Designing a minibinder against a RiboL-PSP-HEPN domain-containing protein

How does a small protein grip a surface where oily side chains lie among charges and hydrogen-bonding groups? It must cover the oily patches while giving any polar group it buries a partner to replace water. That is the problem posed by this largely helical site on a RiboL-PSP-HEPN domain-containing protein from Flavobacteriaceae.

Target sequence: MEYIEKLKKYLTNIEGHLIHEHSEDNNSENVLFATAMQLSYSNEIGNKIASVILFHQTTIALMKKLIIRCNFLTQLLIFPNQLNFKKMKDDESYSAVFRTLENHISFLKKGKLISKIRDLNSLRTEIAHKMHNTDVDVYLNENTNNLQKRFDEIWSIYIESTRDLNKKINEAAKRDEVLKLIKNDE

Starting binder, 63 residues in two helices joined by a loop: MTREELQAKVAEVTKQLEDIMAIPRPAIGGPDFDERDDRYFEILEELKATLKELQEVERELAQ

Modelled complex:
């Protein structure tokens, strides 16, 4: 808390990258992931479709959280230099969020995460197209029996990636360049 | 584990998540930051695994 308040004095654009002062543990998003997992086990086609849509929407929120962590890590690593990070809007499109994350810094299992998120969006798009062609039940039963596996993989990789970024943020916060400036402002 | 036992474990682990989230986060740059973060994600992994097991049991019972 005190560290963040001191750092804010030196940053000109804090809204784009200061995630750790708020409830960043994403309890509502954990509930949404769990709900999507539960729906994916249902034999009812409507519930399986809803699970894909819900998981996809939750994944957009997770990508935004990862982007904020990447911004914060970057800001700590380049301090006292600064970048203007764009604040992600609530209605930011999937494509904009995905491209922003894809083009961002490296982190643990980023490539795998990006690939799995892209595959999920392809599934969502295919479901929308198949809903016009009447046999979505057959499609989902034949092609999405592993929905739970897909969701579990994304959720697990997100956990690993977030843990990696959090550790790197904590390490970057200990850089002499950051500590000197903050301590001298006492 | 039975359905009832798994439901009770979900409630227990959910409470553990709520309890750790109610404690102020340790300061960034300190040694307690990583320890808290590791504990949070351990609890979350346990919730994930328990939910998966519960759903598998519920699916079998729906036969």

All structures and outcomes here are computed, so experiments might tell a different story. Every mutation is in the binder, and each mutant is built from and compared with the best design so far.

1. What happens when the second helix takes F33->V and L44->M? The predicted effect is strongly negative. Binder F33 rests against target N166 and N170, whereas valine finds no steady partner. Position 44 trades target N30 and I159 for target F33 and A34, and the binder docks differently. Either mutation could be responsible.

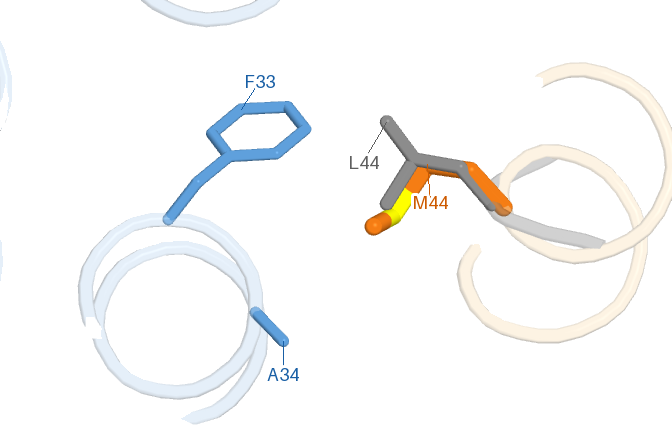
L44->M in an overlay near target F33 and A34, with the old side chain gray, the new one orange and target residues blue. Only one of the repeated predictions is pictured each time, with dashes for its possible hydrogen bonds; a bond that most other predictions lack is treated as absent in the text.

2. How do M21->E in the first helix and Q55->R in the second fare? Their predicted effect is positive. Methionine lies against target D25 and N27, while glutamate hydrogen-bonds to target S28. Arginine keeps glutamine's contact with target Y41 and adds hydrogen bonds to N145 and Q148, plausibly through its longer reach. The credit cannot be divided, and both mutations carry forward.

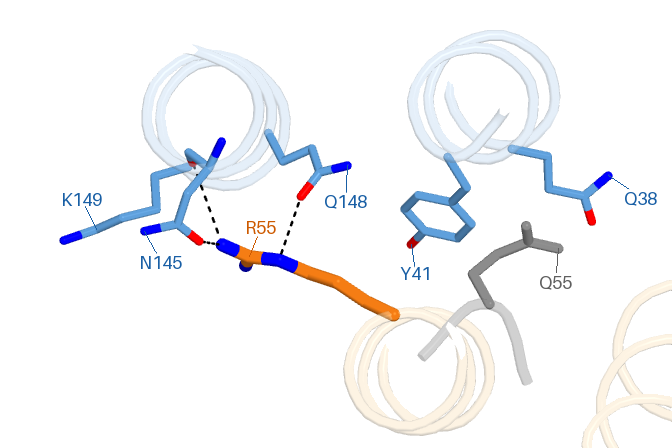
Q55->R among target Q38, Y41, N145, Q148 and K149.

3. What does P26->L do in the loop? It has a large negative predicted effect. Proline has no steady target contact, yet the mutant cannot be docked with confidence. Proline restricts the backbone, so it may help shape the loop.

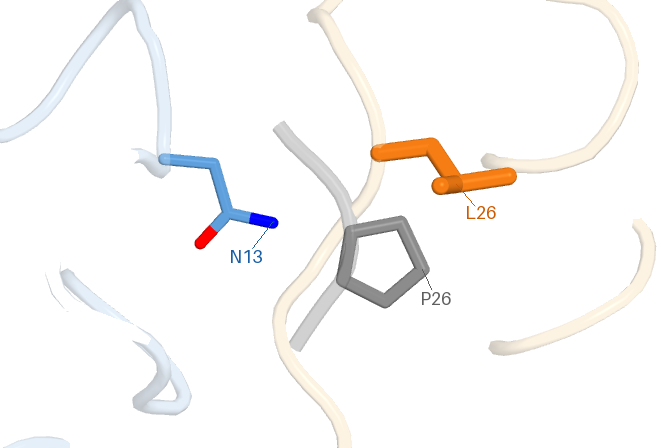
P26->L near target N13.

4. What about E21->D with Y40->L, one in each helix? The prediction is sharply negative. The shorter aspartate meets target N27 instead of S28, and leucine cannot make tyrosine's hydrogen bond to target N30. The binder shifts, bringing its R25 near the like charge of target K65.

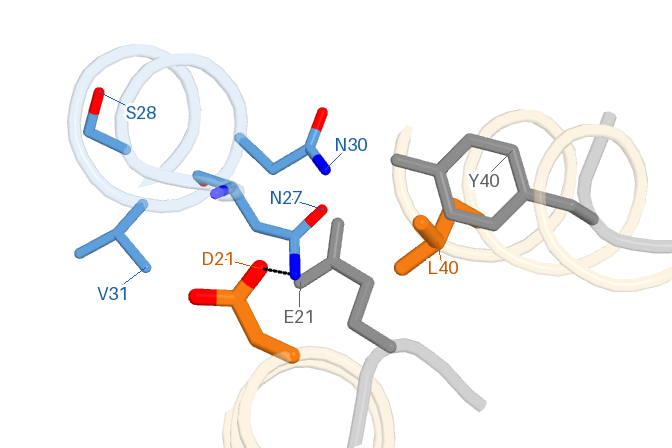
E21->D and Y40->L beside target N27, S28, N30 and V31.

5. How does the binder respond to L17->F and F33->D? The predicted effect is heavily negative. No reliable docked arrangement emerges. In the first helix, L17 only grazes target N30 and V31, so a ring might crowd them, while aspartate at 33 lacks the broad face that covers target N166 and N170.

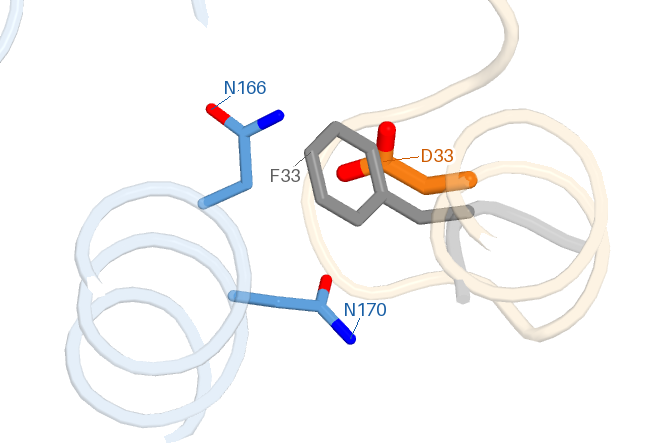
F33->D in an overlay with target N166 and N170.

6. What follows from I23->L in the loop? Here the predicted effect is negative. Neither isomer touches the target steadily, but the binder moves, separating its T14 from target V31 and its L44 from target N30. Contacts at position 23 do not explain why.

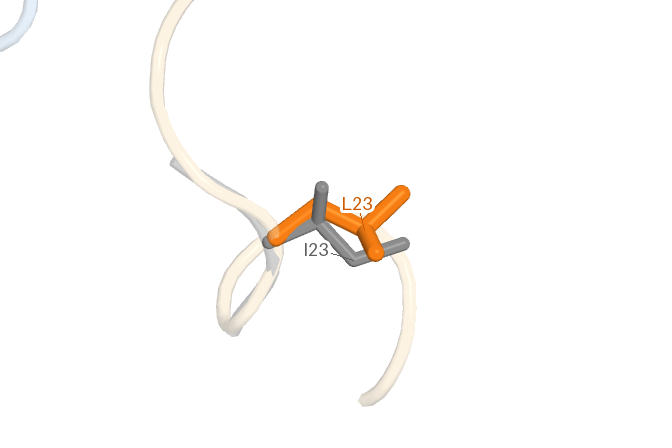
I23->L in an overlay, with no target residue close enough to draw.

7. What do D34->Y and R55->T bring to the second helix? A strongly negative predicted effect. The mutant's placement is too uncertain to read contacts from. D34 hydrogen-bonds to target N170, despite the like charge of target E171 nearby, and threonine is probably too short for arginine's bonds to target N145 and Q148.

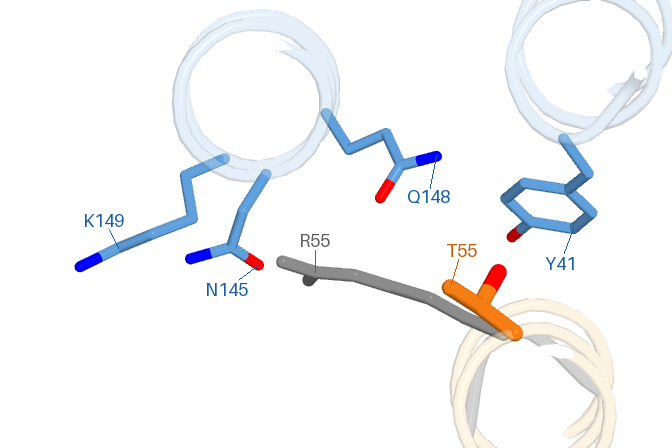
R55->T in an overlay with target Y41, N145, Q148 and K149.

8. What is the effect of A27->G in the loop? It is predicted to be very negative. Alanine has no steady partner, and glycine merely brushes target L11. Far along the binder, R55 loses its hydrogen bonds to target N145 and Q148. A more flexible loop is one possible cause.

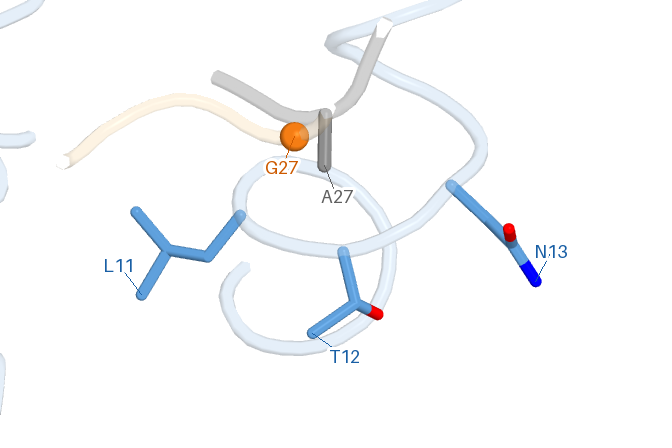
A27->G near target L11, T12 and N13.

9. Where do E21->I and, in the second helix, F41->H lead? To a negative predicted effect. The binder sits differently, with isoleucine against target N27, N30 and V31 and the bond to S28 gone. Phenylalanine lies on target I159, T162 and R163, whereas histidine holds nothing steadily, perhaps being too polar for that patch.

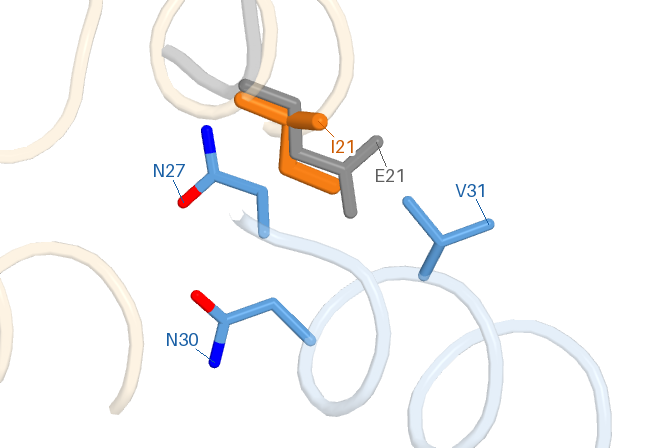
E21->I in an overlay with target N27, N30 and V31.

10. And Y40->H by itself? The predicted effect is positive. Tyrosine's hydrogen bond to target N30 goes, and histidine settles against target E21. Meanwhile the binder's own E21 gains a hydrogen bond to target N30, suggesting that the smaller polar ring lets a neighbor take over. This mutant becomes the best design so far.

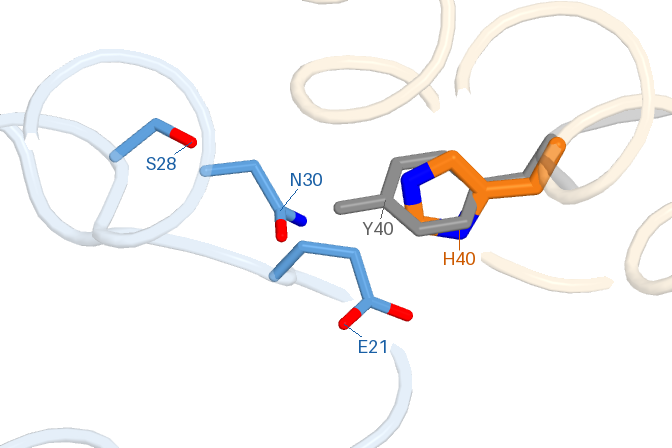
Y40->H beside target E21, S28 and N30.

11. How do H40->M and L44->I compare? Their predicted effect is markedly negative. Position 40 leaves target E21 for N30, and position 44 gives up target I159 while picking up F33 and W155. The binder shifts, and its T14 and L17 lose their hold on target V31 and N30.

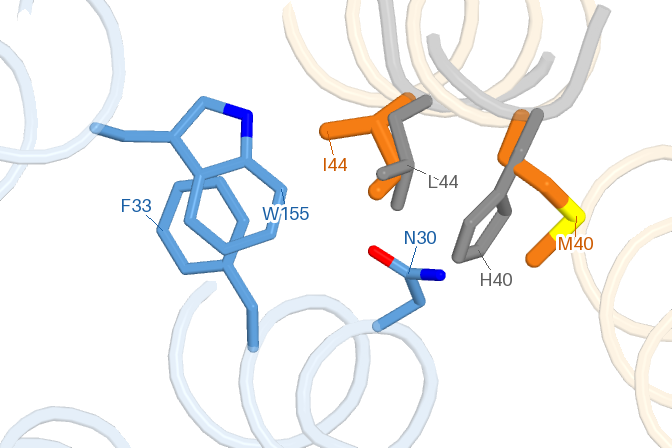
H40->M and L44->I in an overlay with target N30, F33 and W155.

12. What comes of E21->H with the loop mutation I28->L? The predicted result is deeply negative. Leucine keeps isoleucine's contacts with target F72 and I169, but histidine trades the bonds to target S28 and N30 for one to the N26 backbone. As the binder shifts, its K48 loses a salt bridge to target D152.

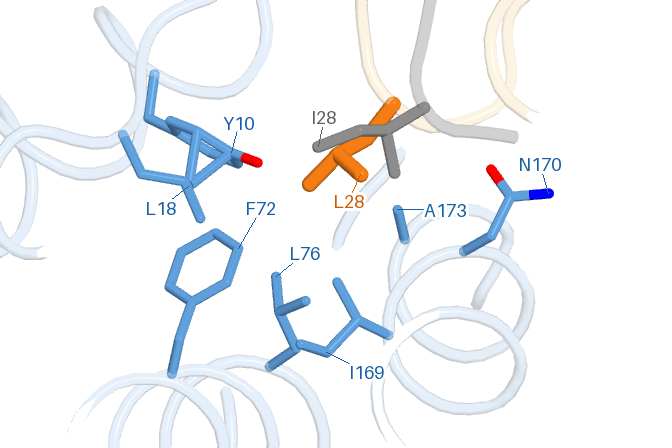
I28->L among target residues including L18, F72, I169 and A173.

13. What if E21->P accompanies F33->V? The predicted effect is severely negative. No trustworthy binding arrangement appears. Proline cannot supply glutamate's hydrogen bonds and may distort the helix, while valine offers less surface to target N166 and N170.

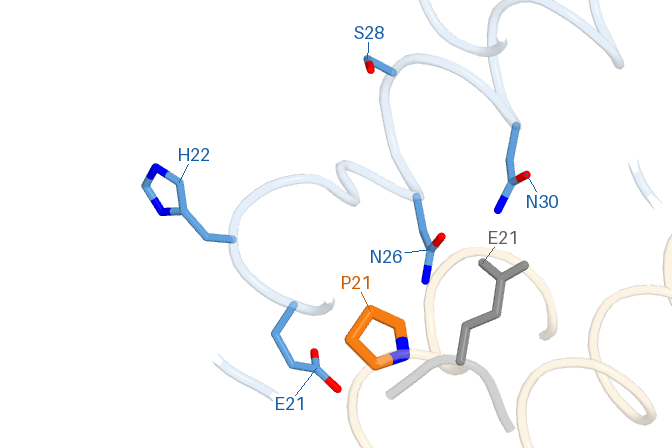
E21->P near target E21, H22, N26, S28 and N30.

14. How does E21->N do alone? Its predicted effect is strongly negative. Asparagine only skims target N27, N30 and V31, the bonds to S28 and N30 disappear, and the binder slides. Polarity alone seems insufficient: glutamate's length, charge or both probably matter.

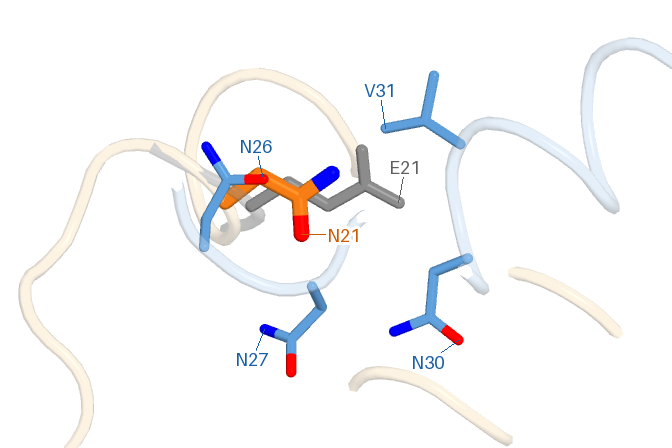
E21->N in an overlay with target N26, N27, N30 and V31.

15. What changes with R36->Q and L44->V in the second helix? The prediction turns steeply negative. Neutral glutamine loses arginine's salt bridge to target E21, and the shorter valine keeps target I159 but no longer reaches N30. Either loss may contribute.

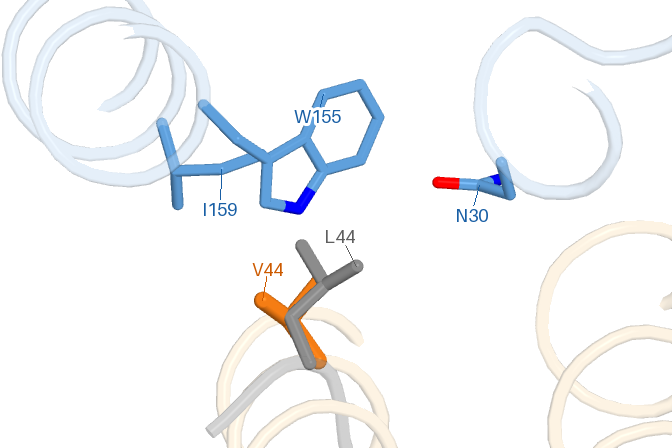
L44->V among target N30, W155 and I159.

16. What results from E18->Q in the first helix with F33->L? The predicted effect is large and negative. The mutant's position on the target is unresolved. Binder E18 touches target V31 and F33 covers target N166 and N170, so losing either the charge or the flat ring could matter.

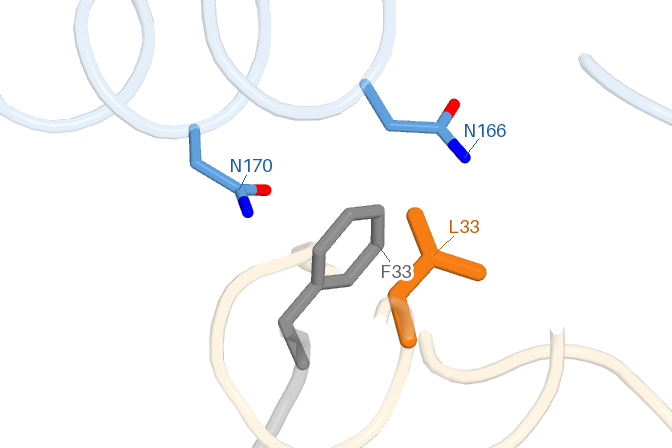
F33->L beside target N166 and N170.

The overall best is mutant 10, which carries M21->E, Y40->H and Q55->R. Its interface is modelled with confidence, and it is predicted to be far better than the start.

Final sequence: MTREELQAKVAEVTKQLEDIEAIPRPAIGGPDFDERDDRHFEILEELKATLKELREVERELAQ

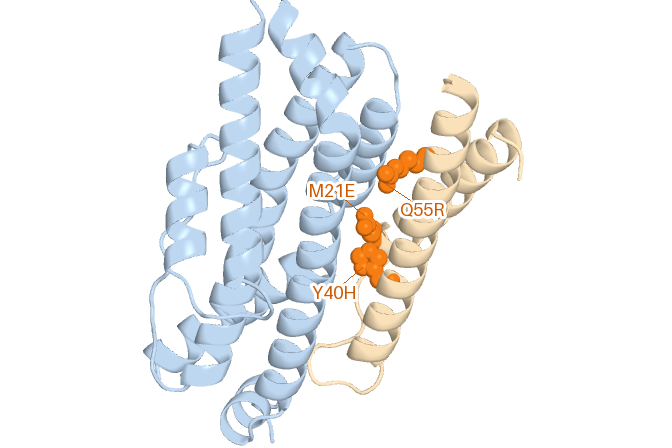
The final complex, with the target pale blue, the binder pale orange and side chains that differ from the start as orange spheres.

What does this target want? The predictions favor polar side chains with the right reach: binder E21 bonding to target S28 and N30, H40 against target E21, and R55 reaching target N145 and Q148. The favored design also pairs binder R36, D38 and K48 with the opposite charges of target E21, R163 and D152, and bonds binder D34 to target N170.

Nonpolar side chains supply the packing: binder I28 on target F72 and I169, F33 on target N166 and N170, F41 on target I159 and R163, and L44 on target N30 and I159. Every replacement at these four positions fares worse, though always alongside a second mutation, so their individual importance remains an inference. The predictions argue most directly against asparagine at binder position 21 and against the tested loop substitutions at I23, P26 and A27, residues that appear to matter without steadily touching the target.